Researcher: The target is a bacterial protein containing a gamma-glutamylcyclotransferase AIG2-like domain.

Its sequence, possibly just one domain: MIKIHYFYFMRVDFMSKTYTEKLFSYGTLRYEKVQIANFGRKMQGQEDVLQGFKLTTIEIKNSAVVATSGDNFHPIISYTGNPSDKVPGIVFTISKEELAQADKYEVSEYKRVNVKLNSGVNAWVYINAQDLYGNNQAKS

The starting minibinder, 63 residues long: QETREERRKRLHKELMHALTRWAISVQPSDEAIRRYYRLAMEAMANNDEEAIRELIRELKALQ

Predicted structure:
Amino acid sequence: MIKIHYFYFMRVDFMSKTYTEKLFSYGTLRYEKVQIANFGRKMQGQEDVLQGFKLTTIEIKNSAVVATSGDNFHPIISYTGNPSDKVPGIVFTISKEELAQADKYEVSEYKRVNVKLNSGVNAWVYINAQDLYGNNQAKS
Amino acid sequence: QETREERRKRLHKELMHALTRWAISVQPSDEAIRRYYRLAMEAMANNDEEAIRELIRELKALQ
């Protein structure tokens, strides 16, 4: 009985999703159908702001994402360090498994870094892969 | 020369991009998107390259 109970707890904990990761999105993940396509569920999030970054656009060529609605230009942010530069977005609470799925969604023009948002929340965000910000955060 | 692991990652990205593009451009029902999401997750979990390629082709054809 004790062996079976312990083994069952180990299996349940191993298979349980733990929603410990924060992901700040300023792009298409804010749309419910995109959430379902990438996570299988609609998600709830909270509005927040990332300071010190500037929102621009990037042309992404030769990608399946590029074919959507004929729009080749996608939002991307780069670090400026200027406190007047702000990026509004939505923070989602997700699992590490869901974060791995988000990585599969993003094209190589983006890299994932950890940031502190204006609310004080630490969150993951996808930024310009060529940016120097976050280079000392060498963990995947 | 693309390694097996590099091809696996590329195909997984292509599948998720095709699913997302279809969801945005066609605006299918939430249930239709969930169905393809589950098929995609199963194919990727099994590393079933043939199933992944077929899903990509199917999603592109639905557009």

Where do they meet?

Modeller: Mainly at the target's helical stretches Lys33 to Phe39 and Gln101 to Tyr105, plus nearby loops. The binder presents its first two helices and their connecting loop. All structures and effects on binding here are computed, not measured.

Researcher: Each trial alters the incumbent, the best binder so far. Does His17Phe with Arg21Tyr give better affinity than the start?

Modeller: No, far poorer predicted affinity. In helix 1, His17 rests against target Tyr105 and hydrogen-bonds to its backbone, while Arg21 only grazes target Thr68. The variant cannot be placed reliably. Phenylalanine cannot form that hydrogen bond, which may contribute.

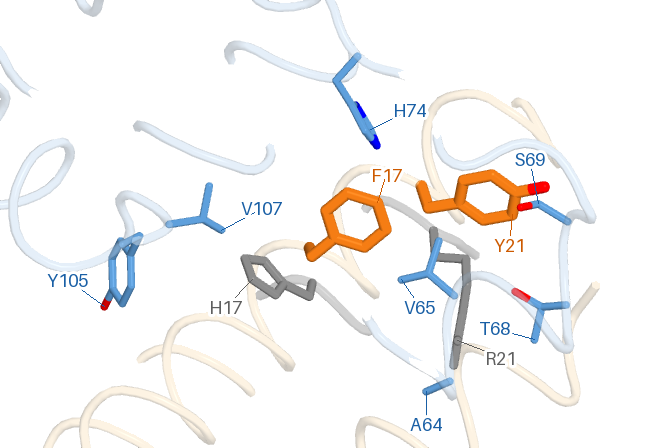
His17Phe and Arg21Tyr near target Thr68 and Tyr105, with old side chains gray, new ones orange and target residues blue. Throughout, dashed lines are the polar contacts of just the one model drawn; only those that persist from model to model count as bonds in the text.

Researcher: Briefly: Lys13Asn, Arg21Leu and Asp30His, and binding?

Modeller: They are predicted to impair it severely, leaving no dependable pose. Originally, binder Lys13 lies against target Lys104, and Asp30 in helix 2 forms salt bridges with target Lys33 and Lys42. Losing the negative charge between those lysines is a plausible cause.

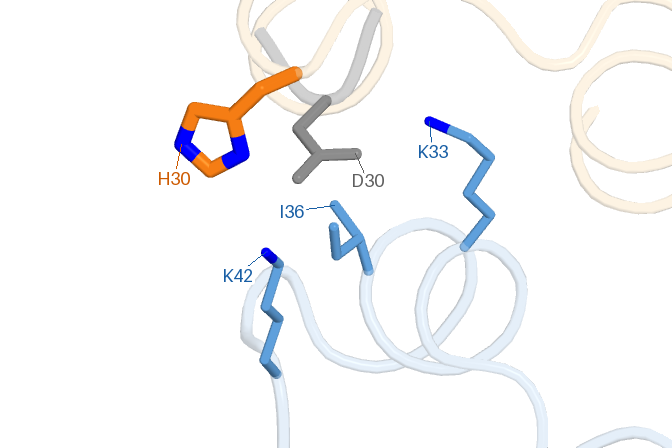
Asp30His, overlaid on the earlier pose, with target Lys33, Ile36 and Lys42.

Researcher: What's the effect of Arg21Ser, Ser25Lys and Tyr37His on binding?

Modeller: Positive, by prediction, so all three carry forward. Ser21 brushes target Ser69 instead of Thr68, and Lys25 hydrogen-bonds to that serine's backbone, where Ser25 had no lasting contact. In helix 2, His37 still lies on target Phe39 and Gly40, but its hydrogen bond goes to the backbone of target Ala37 rather than Phe39. Either new bond could help.

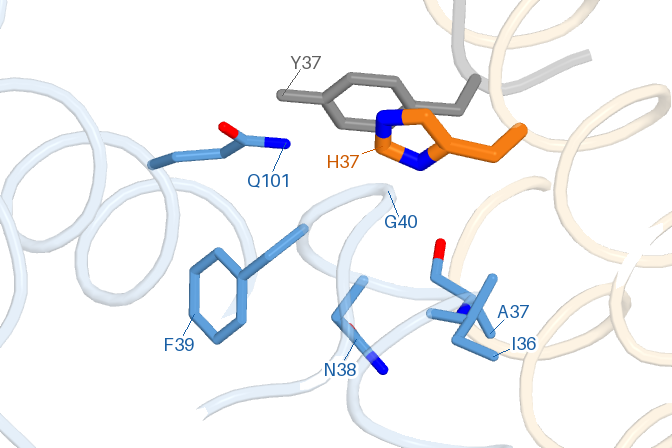
Tyr37His with target Ala37, Phe39 and Gly40.

Researcher: I'm thinking about Arg8Glu with Lys13Arg. Worth it?

Modeller: Not for binding; little change is expected, and the incumbent stays. Binder position 8 has no stable contact with either charge. Arg13 keeps the lysine's current contact with target Tyr105 and adds target Val107, without evident benefit.

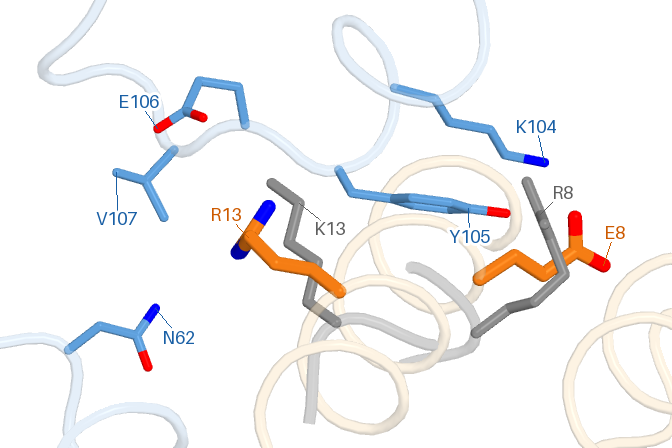
Lys13Arg and Arg8Glu with target Tyr105 and Val107.

Researcher: Do Ala18Val, Arg35Ser and Tyr36Phe give better affinity than the incumbent has?

Modeller: No, much poorer modelled affinity. Position 18 loses a faint touch on target Thr68, and positions 35 and 36 in helix 2 have no persistent target contact before or after. The binder shifts its pose, but these contacts don't explain why.

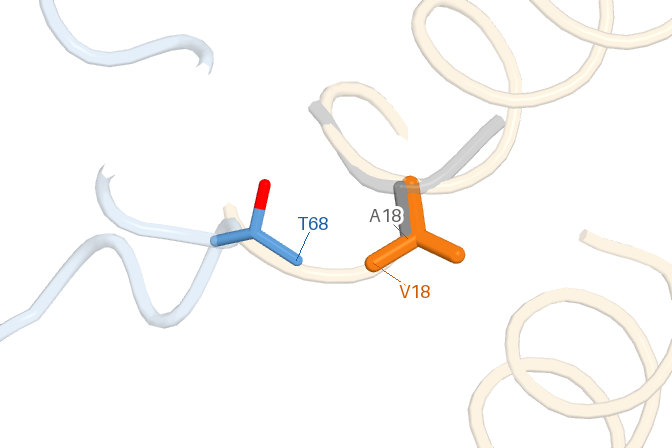
Ala18Val with target Thr68.

Researcher: Briefly, what do Glu14Arg, Ala23Val and Lys25Leu do to binding?

Modeller: Impair it, the prediction says. Arg14 gives up the glutamate's contact with target Ala64, and Leu25 cannot keep the hydrogen bond to target Ser69. Val23 still meets target Lys33, but binder Gln27 no longer does. These losses may outweigh binder Lys13 regaining target Lys104.

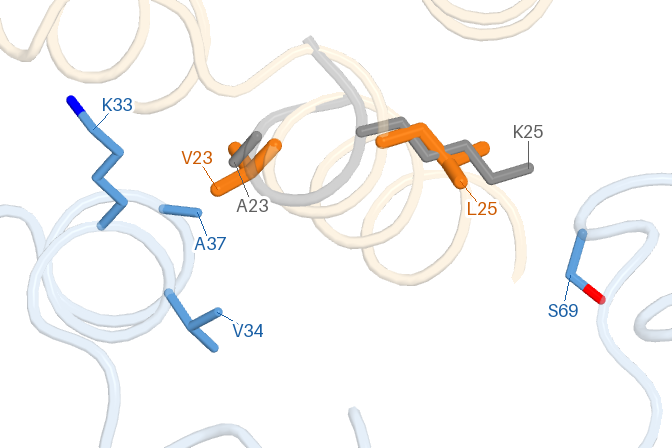
Ala23Val and Lys25Leu with target Lys33 and Ser69.

Researcher: What's the effect of Arg10Lys, Leu19Asn and Asp30Asn?

Modeller: Negative for predicted binding, and strongly so. No trustworthy pose emerges. Binder Arg10 has no regular partner, but Leu19 covers target Ala37 and Asp30 pairs with the target lysines. Asparagine removes hydrophobic surface from one and charge from the other, and either loss could matter.

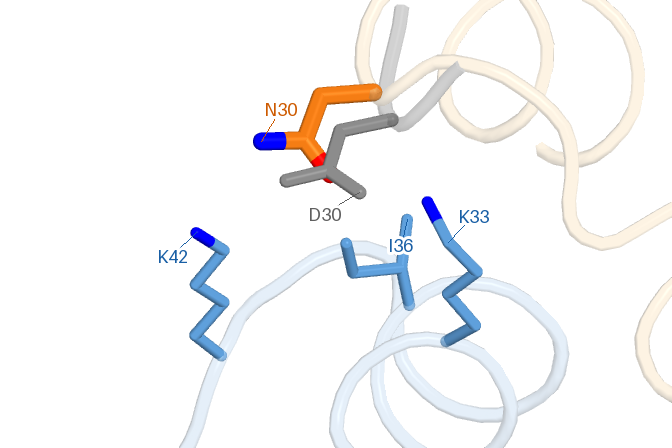
Asp30Asn, overlaid on the earlier pose, with target Lys33 and Lys42.

Researcher: Is Ala18Val with Met44Lys worth it?

Modeller: Probably, yes. A gain in binding is predicted, making this the incumbent. Val18 loses the light touch on target Thr68, and Lys44 loses the methionine's contact with target Tyr105. Elsewhere, binder Lys13 and His37 gain hydrogen bonds to the backbones of target Glu106 and Gly40, respectively, so the benefit may be indirect. Ala18Val was also in a far poorer variant, so its companions seem to matter.

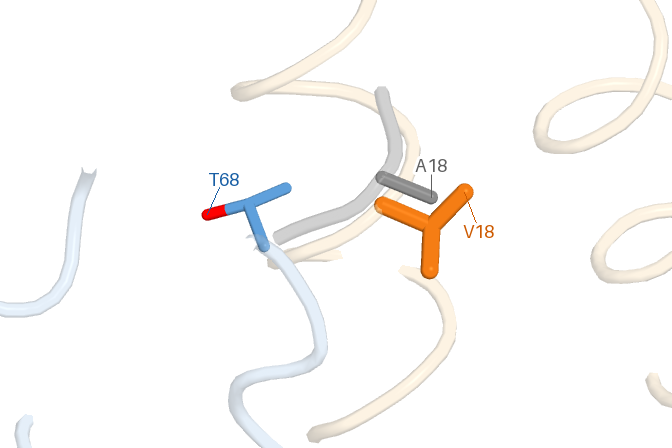
Ala18Val with target Thr68.

Researcher: Does Gln27Ser with Asp30Tyr give better affinity?

Modeller: No, far poorer computed affinity. In the incumbent, Gln27 in the loop leans on target Lys33, which Asp30 also engages. Serine is shorter, and tyrosine is bulky and neutral, so that grip probably suffers, though the variant's placement is too uncertain to tell.

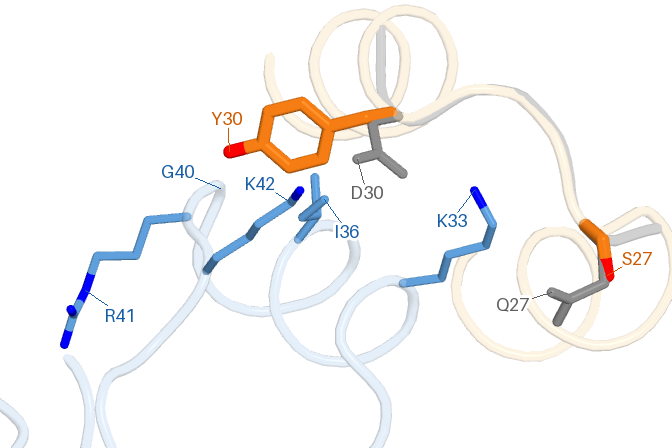
Asp30Tyr and Gln27Ser, overlaid on the earlier pose, with target Lys33 and Lys42.

Researcher: Briefly: Thr20Trp, Ile24Glu and Ile33Glu, and binding?

Modeller: They impair it greatly in the prediction, with no credible pose left. Binder Thr20 fits against target Val34 and Tyr105 and hydrogen-bonds to target Asn38. Ile24 covers target Thr28 and Val34, and Ile33 covers target Lys33, Ile36 and Ala37. Tryptophan probably crowds the interface, while glutamates would bring charge onto largely nonpolar surfaces.

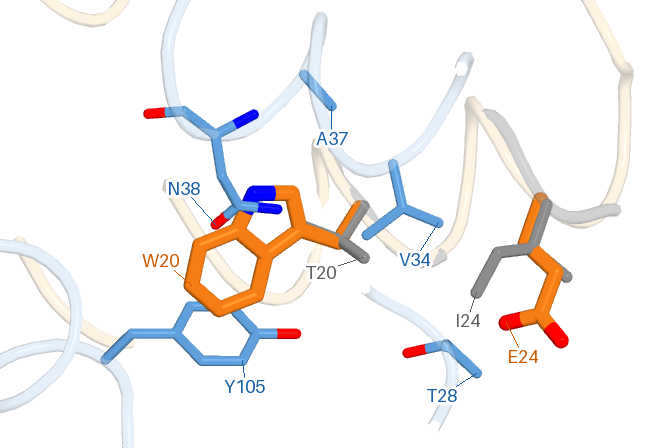
Thr20Trp and Ile24Glu, overlaid on the earlier pose, with target Val34, Asn38 and Tyr105.

Researcher: What's the effect of Ile33Val with Met41Gly?

Modeller: Negative, as modelled. The shorter Val33 keeps target Ile36 and Ala37 but misses target Lys33. Gly41 loses a marginal contact with target Gln101 and may loosen helix 2. Binder Thr20 and Gln27 also part from target Tyr105 and Lys33, respectively.

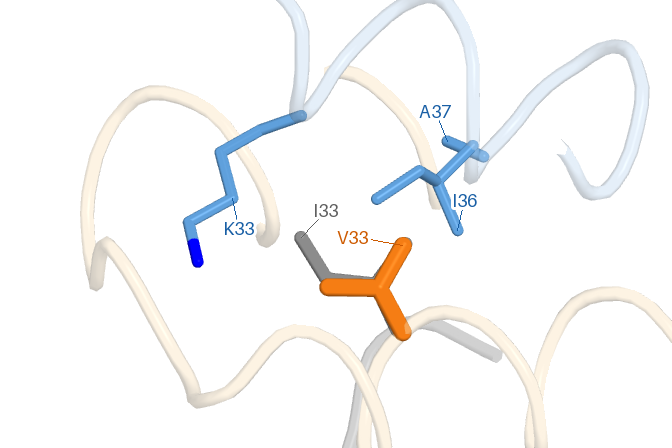
Ile33Val with target Lys33, Ile36 and Ala37.

Researcher: How about Lys25Phe, Gln27Lys and His37Arg? Worth it?

Modeller: Probably not; binding is predicted to fall sharply. Phe25 loses what is now just a glancing contact with target Thr68. Lys27 still meets target Lys33, possibly with charge repulsion. Arg37 keeps the hydrogen bond to target Ala37 but not to Gly40. Binder His17 also loses target Val65, and binder Thr20 loses target Tyr105.

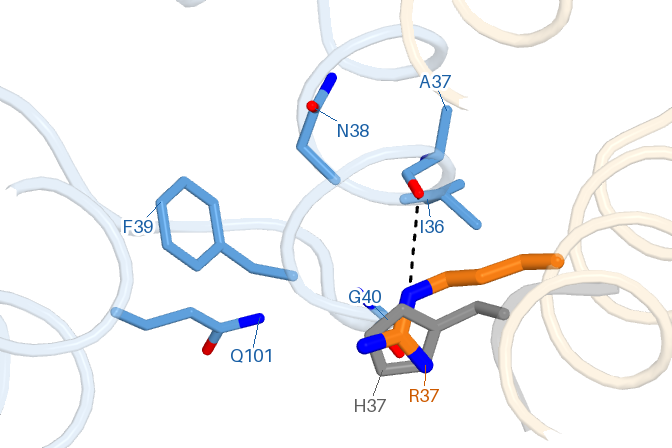
His37Arg with target Ala37, Phe39 and Gly40.

Researcher: Do Gln27Asn, Asp30Ile and Arg34Val improve on the incumbent's affinity?

Modeller: No, predicted affinity is much poorer, and the pose is unresolved. Binder Arg34 rests on target Ile36 near the like-charged target Lys42, so valine might ease repulsion. However, Ile30 cannot form salt bridges, and Asn27 has less reach toward target Lys33. Every variant replacing Asp30 fares this badly, although none changes it alone.

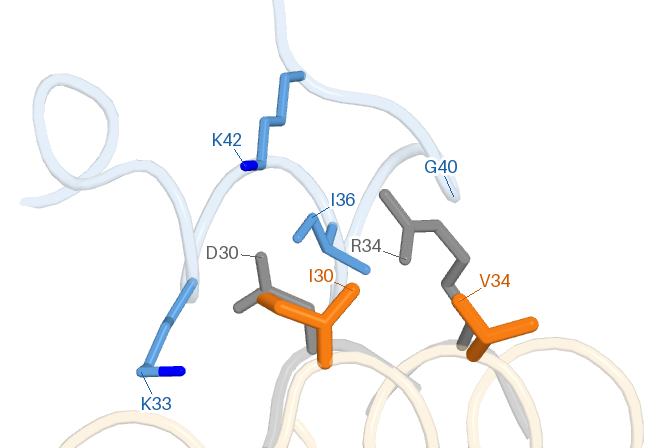
Asp30Ile and Arg34Val, overlaid on the earlier pose, with target Lys33, Ile36 and Lys42.

Researcher: Briefly, how do His17Thr, Ile24Val and Arg34Ile affect binding?

Modeller: They are expected to impair it heavily. Thr17 touches target Ala64 in place of Val65 and Tyr105, losing the backbone hydrogen bond. Val24 scarcely reaches target Val34, while Ile34 retains target Ile36. Binder Met16 and Thr20 also leave target Tyr105, suggesting that the smaller side chains seat helix 1 poorly.

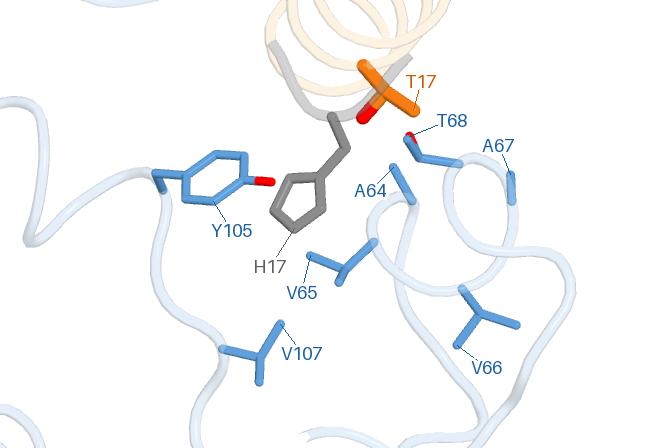
His17Thr with target Ala64, Val65 and Tyr105.

Researcher: And the effect of Lys13Asn, Met16Asn and Leu19Ile?

Modeller: Negative, with a large predicted loss. Asn13 gives up target Val65 and the bond to target Glu106. Asn16 only skims target Tyr105, and Ile19 only skims target Ala37, where their predecessors sat snugly. Binder His12 picks up target Tyr105, but His17 and Thr20 lose it. Side-chain length and shape seem important along this face.

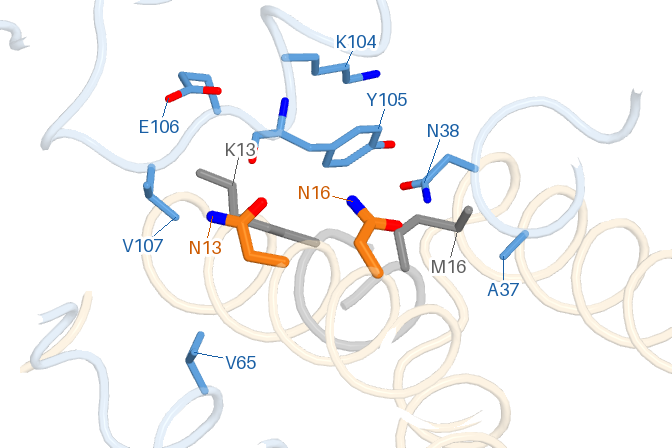
Lys13Asn and Met16Asn with target Val65, Tyr105 and Glu106.

Researcher: Would Ser29Asp with His37Arg be worth it?

Modeller: Not for binding; no real change is expected, so the incumbent stands. Loop position 29 hardly touches target Lys33 either way. Arg37 again loses the bond to target Gly40 while keeping the one to Ala37 and lying against that residue. Arginine thus looks tolerable here, which points toward Lys25Phe or Gln27Lys in the earlier loss.

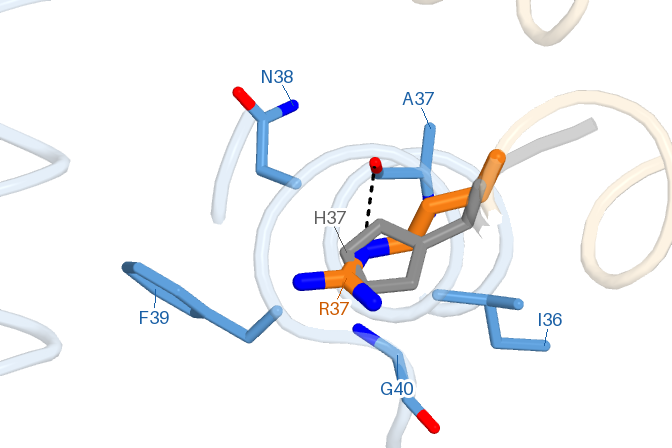
His37Arg with target Ala37, Phe39 and Gly40.

Researcher: Which design is best overall?

Modeller: The one carrying Ala18Val, Arg21Ser, Ser25Lys, Tyr37His and Met44Lys. It is predicted to bind better than the start, with a confidently modelled interface.

Its sequence: QETREERRKRLHKELMHVLTSWAIKVQPSDEAIRRYHRLAMEAKANNDEEAIRELIRELKALQ

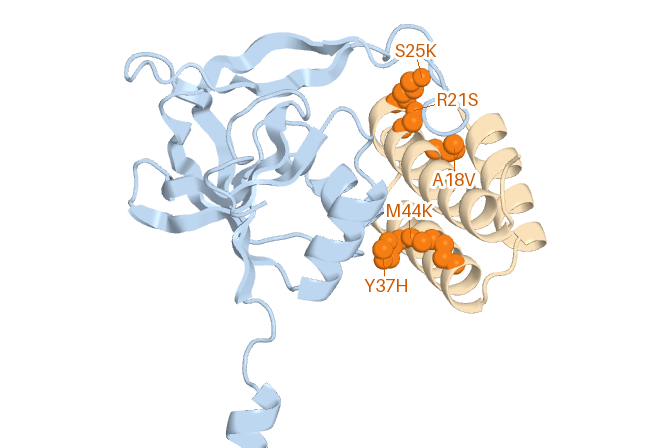
The final complex, with the target pale blue, the binder pale orange and side chains that differ from the start as orange spheres.

Researcher: So what does this target want from a binder?

Modeller: The substitutions came in groups, so individual roles are inferred. On helix 1, the predictions favor long side chains at 13 and 16, a hydrogen-bonding histidine at 17 and a compact threonine at 20, gathered around target Tyr105. They favor hydrophobic Leu19, Ile24 and Ile33 against target Val34, Ile36 and Ala37, a negative Asp30 between target Lys33 and Lys42, and histidine or perhaps arginine at binder position 37 to bond with the target's backbone. They argue against neutralizing Asp30, shrinking or charging the hydrophobic positions, crowding position 20, replacing Gln27, or drawing helix 1 away from target Tyr105.